Researcher: The target is a Schlafen AlbA-2 domain-containing protein from Jeotgalibacillus.

Target sequence: MIIIKSIHQIMQLIGRLDAHVADDFEGQDLDFKQWSLKTEDNIRKMVEYAICMANGGGGSVVFGIADGVKGHSKTILGVPDHLDIAYFHQRVFEETRPQLSAEFDLVELDYGTGRVLIMTVDGRGGPYTFADGKSVIRKGKECLTIEKKI

Starting binder sequence: MDFEAILRKKDRFTASEAISIFYELVEELIDYYSERYGVLEKKFEKPLEKKLNEMRQYFLSKGGFASPEELREWKRKFIALMERLVR

A model of the two together, with the target as the first chain:
């Protein structure tokens, strides 16, 4: 059983990005992603990382954070204001096997640009796959490809 | 999106509001230029991300607000970038 960081704990880490690269805080239960310019690319990442984290024991992905730089203004890029969270939930649910219900939290920041979107999944259920039967699992900081067992 | 209609609603925009507007604009620019010129969307991604970050840093450096006219100036910069990338 993996203990997943709370939203509060994640926000404390985000507050330290002035002095740290976001990658330093990534691990089994936490990943950071920059928000992509194409909506479908963000959804593809949501589906992939929901599967990856759930298969790996649970975790969170924070969207709106650049993972290779430091300094709040360079790191905390934010997400758009008008996100259709219900649509993201629906797309992850429909595109995972068995269907996976991810939690989404839109969190306002005191620094940087706007807010971040935090997607959280638990490690119960599964193993999970994409609709085509392919799968991924979190090992450390990486999402590794696995074959689905029939 | 109707860019001018959005700009007419307010005298100024926060950096967050400006970035949000431009995420939508940029996605539309990628869709338009990719289809019109038959260019892969990936060709635009890194240059546009860089330009968007330049805009973000500019508005943050001047107190975090943008005027409608500044947003029009930035839209012209994004369009000019797209035109260069398809040549």
């Amino acid at each position: 059983m993996i203990i997943i960081k709370s939203i509060h704990q994640i926000m404390q880490l985000i507050g330290r990005l002035d002095a740290h690269v976001a990658d330093d805080f990534e691990g089994q239960d936490l990943d950071f992603k920059q928000w992509s310019l194409k909506t479908e690319d963000n959804i593809r990442k949501m589906v992939e990382y929901a599967i990856c984290m759930a298969n790996g024991g649970g975790g969170s992905v924070v969207f709106g954070i650049a993972d290779g730089v430091k300094g709040h203004s360079k790191t905390i890029l934010g997400v758009p204001d008008h996100l259709d969270i219900a649509y993201f939930h629906q797309r992850v649910f429909e595109e995972t096997r068995p269907q996976l219900s991810a939690e989404f939290d839109l969190v306002e920041l005191d620094y940087g640009t706007g807010r971040v979107l935090i997607m959280t999944v638990d490690g119960r259920g599964g193993p999970y796959t994409f609709a085509d039967g392919k799968s991924v699992i979190r090992k450390g900081k990486e999402c590794l490809t696995i074959e689905k067992k029939i | 999106m109707d860019f001018e209609a959005i700009l007419r609603k307010k005298d100024r925009f926060t950096a967050s509001e400006a970035i949000s507007i431009f995420y939508e604009l940029v996605e539309e620019l990628i869709d338009y230029y990719s289809e019109r010129y038959g260019v892969l969307e990936k060709k635009f991604e890194k240059p546009l991300e860089k330009k968007l970050n330049e805009m973000r840093q500019y508005f943050l450096s001047k107190g975090g607000f943008a005027s409608p006219e500044e947003l029009r100036e930035w839209k012209r910069k994004f369009i000019a970038l797209m035109e260069r990338l398809v040549r």

Modeller: Every complex described here is a computed model, and every binding outcome is a prediction rather than a measurement.

Researcher: The first round makes E17H and I30V in the binder's second helix. E17 grazes target D81, and I30 rests against target L37 and K38. Would predicted binding get stronger?

Modeller: No, it is predicted to weaken greatly, with no reliable bound arrangement. Valine may be too short to cover L37 and K38, but either edit could be responsible.

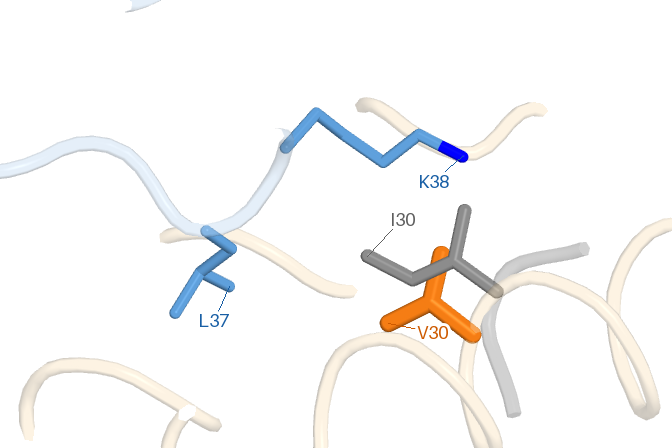
I30V beside target L37 and K38, with the old side chain gray, the new one orange and target residues blue. Only one of the repeated predictions is pictured each time, with dashes for its possible hydrogen bonds; the description keeps to bonds found in a majority of the models.

Researcher: Binder A15 has no steady contact, while E27 lies against target K38 and hydrogen-bonds to T39, including its backbone. Do A15H and E27D make a weaker binder in the model?

Modeller: Yes, predicted binding is far weaker, and the binder's placement becomes uncertain. Aspartate keeps the charge but may not reach T39. The histidine could also contribute.

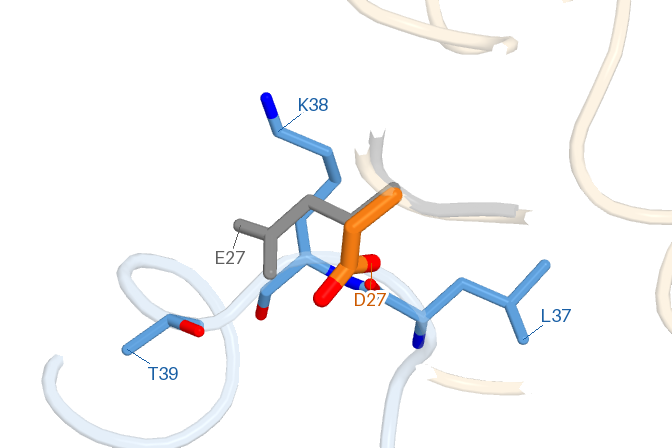
E27D, overlaid on the parent's pose, with target L37, K38 and T39.

Researcher: Binder E24 has no steady partner, and E41, in the third helix, packs and forms a salt bridge with target K38. Are E24M and E41D expected to improve or spoil binding?

Modeller: They are predicted to improve it, and both enter the parent sequence. M24 meets target H82 and binder D41 keeps the salt bridge, although binder S16 loses its hydrogen bond to target D81. Methionine's new packing plausibly helps, but neither edit is isolated.

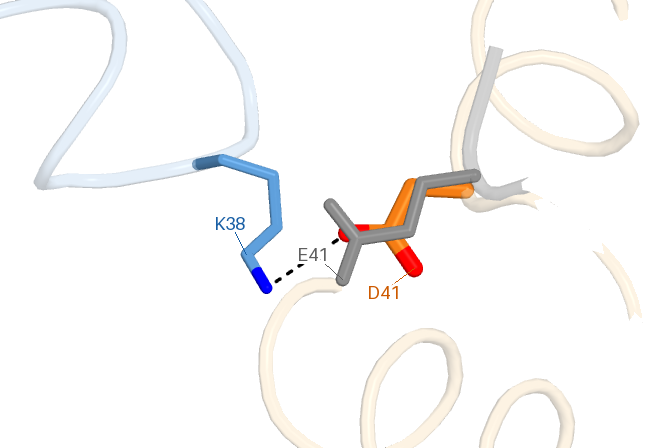
E41D beside target K38.

Researcher: Suppose we swap in S16Q and M24P. The serine skims target G112, T113 and G114, and the methionine touches H82. Is that a predicted upgrade?

Modeller: The prediction is more of a wash, so the parent sequence stays. Q16 hydrogen-bonds to target D81 and the V79 backbone, while P24 loses H82. Binder S20 and N53 gain contacts with target D81 and L77, respectively. Gains and losses may cancel.

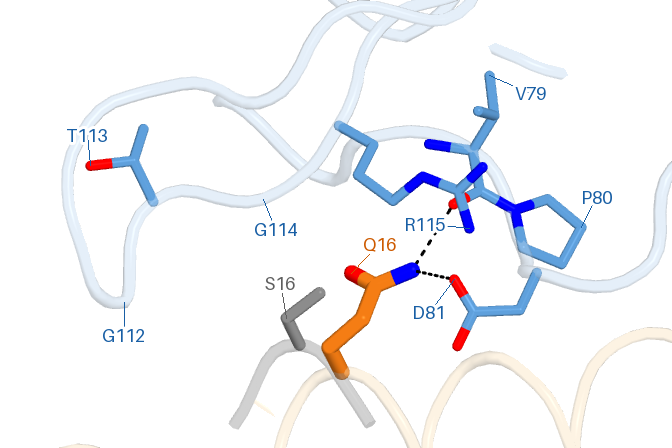
S16Q among target V79, P80, D81 and G112 to R115.

Researcher: Say we engineer I30M and D41N into the binder, changing the isoleucine on target L37 and K38 and the aspartate paired with K38. Predicted gain, loss, or no real change?

Modeller: A predicted loss. M30 touches the same residues, and N41 still touches K38 but cannot form a salt bridge. The missing charge is a likely cause, though methionine may also fit less well.

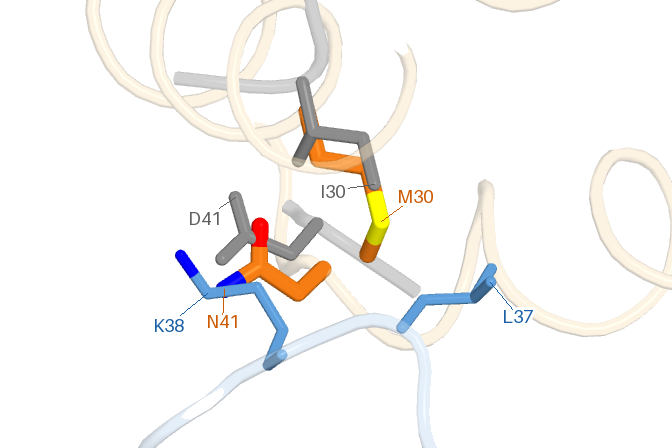
I30M and D41N beside target L37 and K38.

Researcher: Binder D31 forms a salt bridge with target K38, and L52 brushes target L37. With D31T and L52E, would modelled binding get stronger?

Modeller: No, it is predicted to fall sharply, with no dependable pose. Removing a partner for K38 could hurt, as could placing a charge beside nonpolar L37.

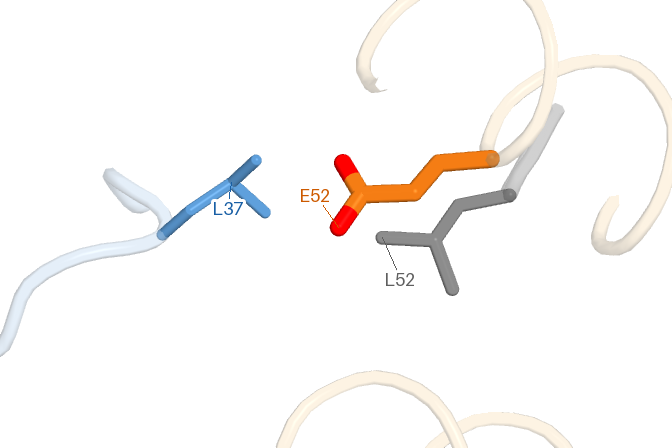
L52E, overlaid on the parent's pose, near target L37.

Researcher: Binder S20 nestles against target P80 and D81, hydrogen-bonding to the latter's backbone, and L48 contacts target L37. Do S20Q and L48F weaken predicted binding?

Modeller: Yes, severely, and the model cannot place the binder with confidence. Both replacements are larger, so crowding at either site is plausible.

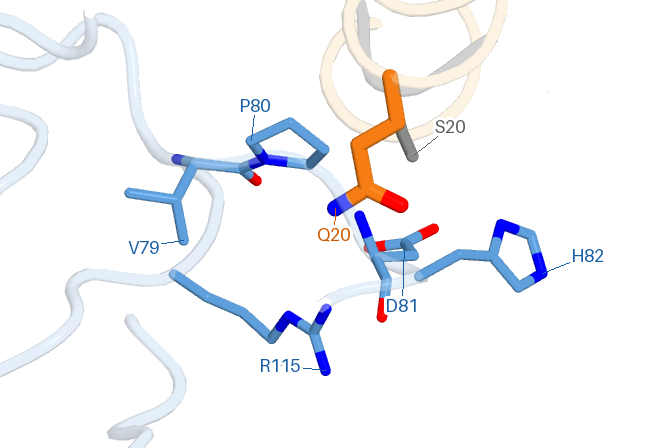
S20Q, overlaid on the parent's pose, near target V79 to H82 and R115.

Researcher: E27Q alone changes the glutamate that lies on target K38 and hydrogen-bonds to T39. Does it tend to improve or spoil computed binding?

Modeller: It spoils computed binding badly, leaving no trustworthy pose. Glutamine is nearly the same size, which suggests that this site needs the charged carboxylate, a strong hydrogen-bond acceptor.

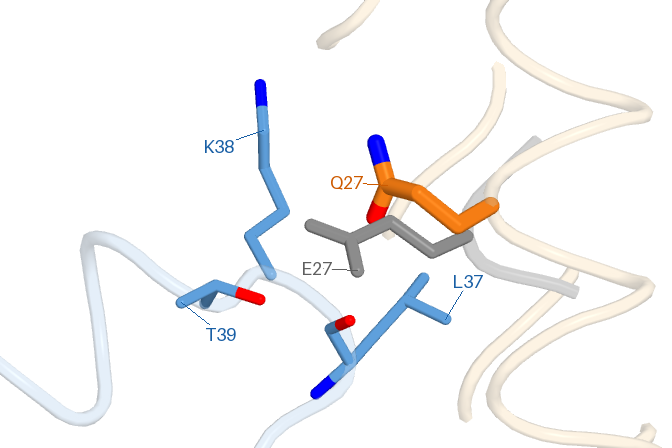
E27Q beside target L37, K38 and T39.

Researcher: Suppose the binder takes I19V and D41H. I19 just reaches target L77, and D41 pairs with target K38. Would the model call that an upgrade?

Modeller: No, a large predicted downgrade. V19 settles against L77 and binder E27 gains a salt bridge to K38, but H41 merely leans on that lysine. As with D41N, losing the acid may matter, though the contacts do not explain so large a drop.

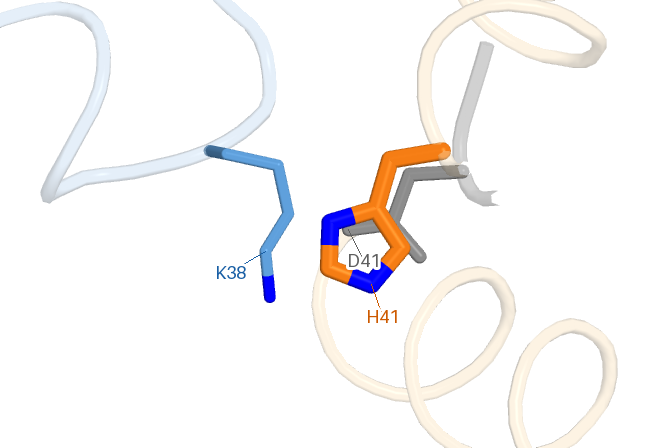
Binder edit D41H beside target K38.

Researcher: Say we introduce L40P in a binder loop and K62G in the third helix, where neither original residue steadily touches the target. Predicted gain, loss, or no real change?

Modeller: No real change is predicted, and neither edit is kept. The new residues also lack steady contacts, which probably explains the tolerance.

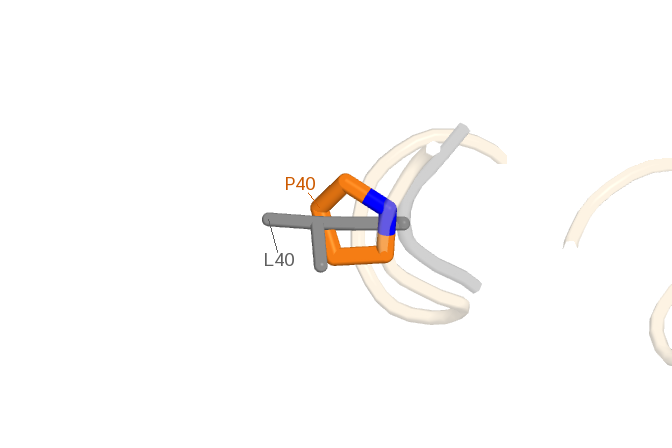
L40P, with no target residue close enough to draw.

Researcher: Binder Q57, in the third helix, hydrogen-bonds to the backbone of target S73. If the binder carried Q57L, would predicted binding get stronger?

Modeller: Yes, it is predicted to strengthen, and Q57L joins the parent sequence. Leucine packs against S73 instead. That may be worth more than a hydrogen bond for which water can compete.

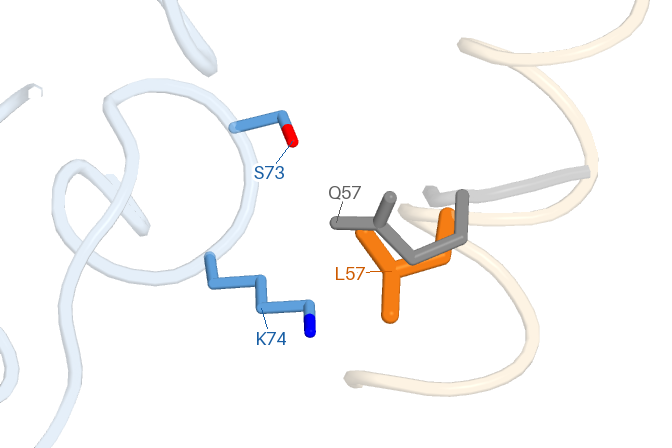
Q57L beside target S73 and K74.

Researcher: Binder S16 now hydrogen-bonds to the backbone of target T113, while D31 still pairs with target K38. Do S16L and D31A make a weaker binder in the model?

Modeller: Yes, much weaker by prediction, and no convincing complex emerges. Neither new side chain can make its predecessor's polar interaction, so either could be at fault.

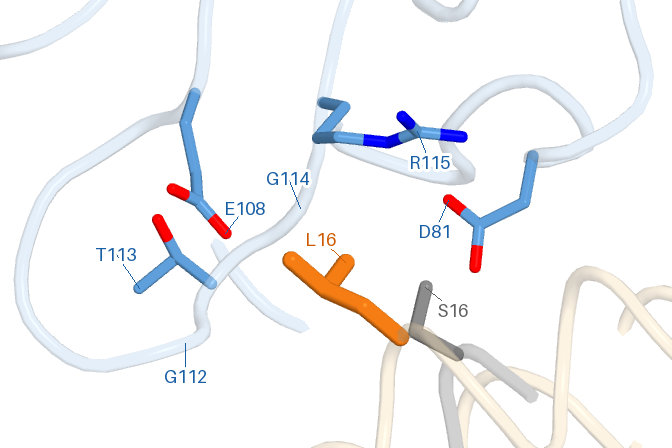
S16L among target D81, E108 and G112 to R115.

Researcher: Binder Y23 spans target W35, L37 and P80, and I30 covers target L37 and K38. Are Y23I and I30Q expected to improve or spoil binding?

Modeller: They are expected to spoil it greatly, with the pose left unresolved. Isoleucine probably cannot replace the broad aromatic ring, and glutamine brings a polar group to a largely nonpolar patch. Their effects cannot be separated.

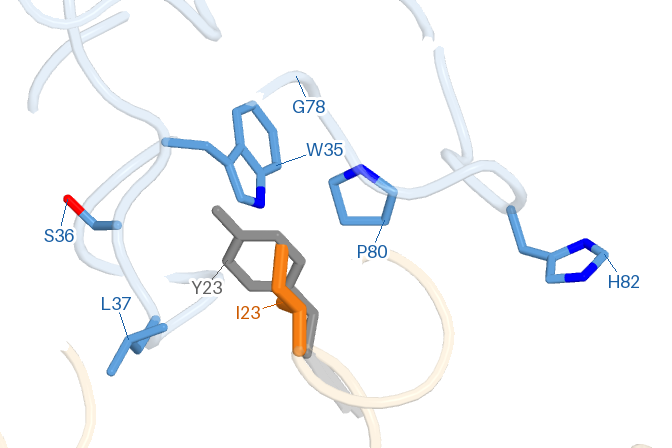
Y23I near target W35, S36, L37, G78, P80 and H82.

Researcher: Suppose we swap in A5E and M24E. A5, in the binder's first helix, has no steady target contact, and M24 rests on target H82. A predicted upgrade?

Modeller: No, a predicted downgrade. Neither glutamate finds a steady partner, and binder R56 loses its packing against target T113. This supports the idea that methionine on H82 is useful, although A5E could contribute.

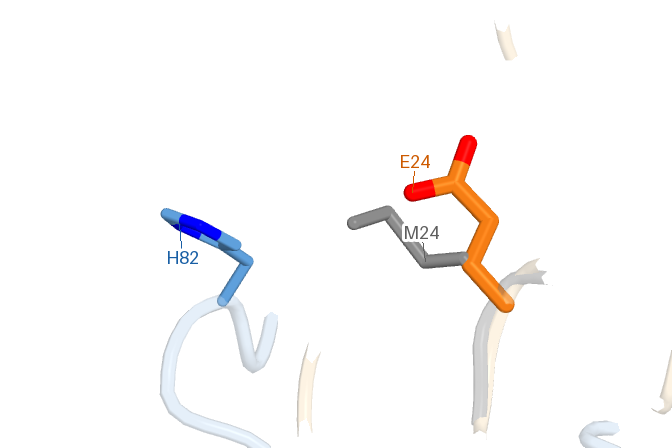
M24E beside target H82.

Researcher: Say we make A15S and L57K. The alanine lightly touches target T113, and the leucine sits against S73. Gain, loss, or no real change in modelled binding?

Modeller: A large modelled loss, without a reliable pose. Lysine might be repelled by nearby target K74, or serine might destabilize the binder's second helix, but no contacts confirm either idea.

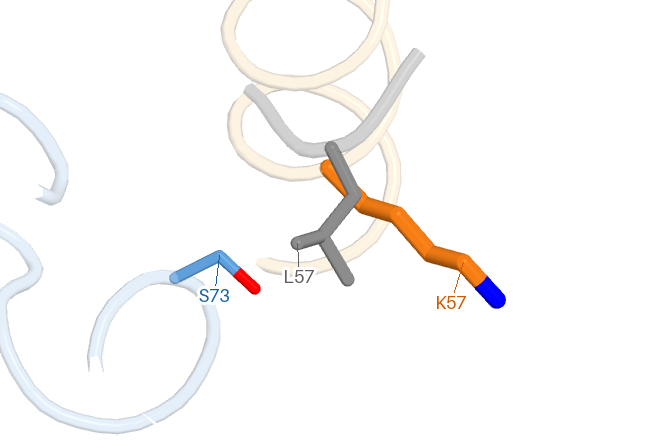
L57K, overlaid on the parent's pose, beside target S73.

Researcher: A15E and D31L replace the alanine grazing target T113 and the aspartate bridging to K38. Would predicted binding get stronger?

Modeller: No, it is predicted to weaken greatly. E15 still only grazes T113, and L31 has no steady contact. Binder D41 gains packing against K38, but binder R56 and L57 lose theirs against target T113 and S73. Every variant lacking D31 fares much worse, which points to its salt bridge, though each carries a second edit.

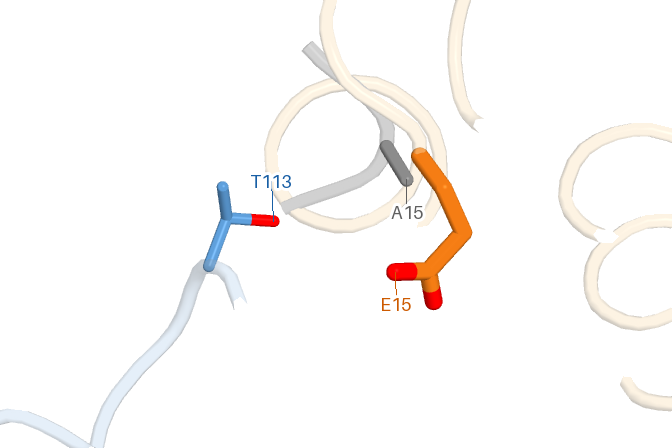
A15E beside target T113.

Researcher: Binder S16 hydrogen-bonds to the target's T113 backbone, and L57 rests on target S73. Do S16R and L57Q weaken predicted binding?

Modeller: No, they are predicted to strengthen it, and both enter the parent sequence. R16 forms salt bridges with target D81 and E108 and lies against target R115 despite their like charges. Q57 only skims target S73 and K74, and binder R56 loses a hydrogen bond to the S73 backbone. Since leucine outperforms glutamine when tested alone, the arginine probably supplies the gain, though it is not tested separately.

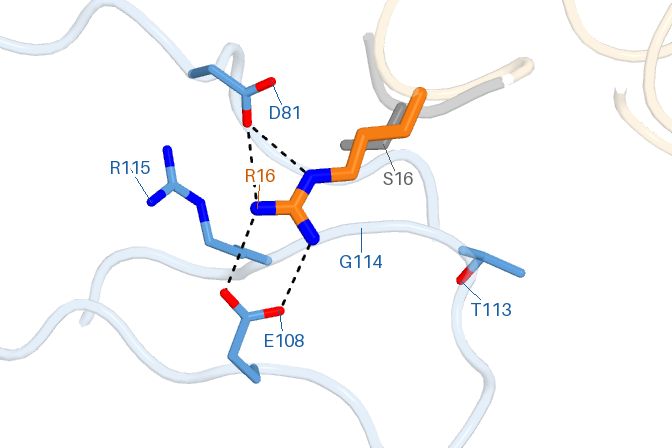
S16R among target D81, E108, T113, G114 and R115.

Researcher: Which design ranks best overall?

Modeller: The one carrying S16R, E24M and E41D, with position 57 back at glutamine. It is predicted to bind far better than the start, with a confidently modelled interface.

Its sequence: MDFEAILRKKDRFTAREAISIFYMLVEELIDYYSERYGVLDKKFEKPLEKKLNEMRQYFLSKGGFASPEELREWKRKFIALMERLVR

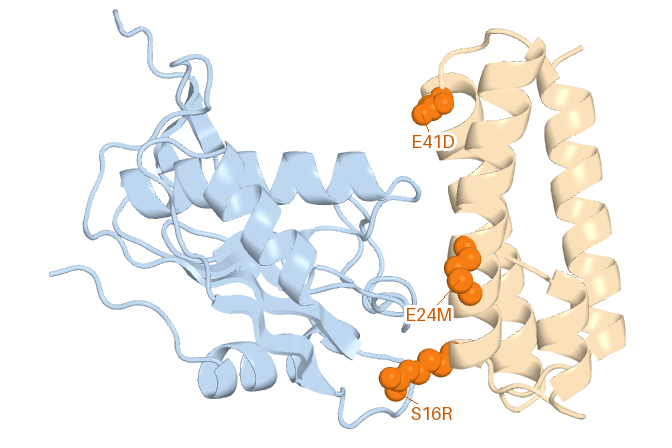
The final complex, with the target pale blue, the binder pale orange and side chains that differ from the start as orange spheres.

Researcher: What does this target want from a binder?

Modeller: The predictions favor nonpolar cover for target W35, L37 and P80, with an aromatic binder Y23 spanning all three and V26, I30 and L48 gathered on L37. They favor acids at binder positions 31 and 41 to pair with target K38, and glutamate at 27 to hydrogen-bond to target T39. Around target D81, they favor a small serine at 20, methionine at 24 against target H82, and arginine at 16 reaching both D81 and E108. Leucine at 57 helps on its own but is untested alongside R16.

The predictions argue against shortening or neutralizing E27, removing the acids around target K38, putting polar groups at binder positions 30 or 52, enlarging 20 or 48, and placing lysine at 57. Apart from E27Q, those warnings rest on paired edits, so they are less certain for any one position.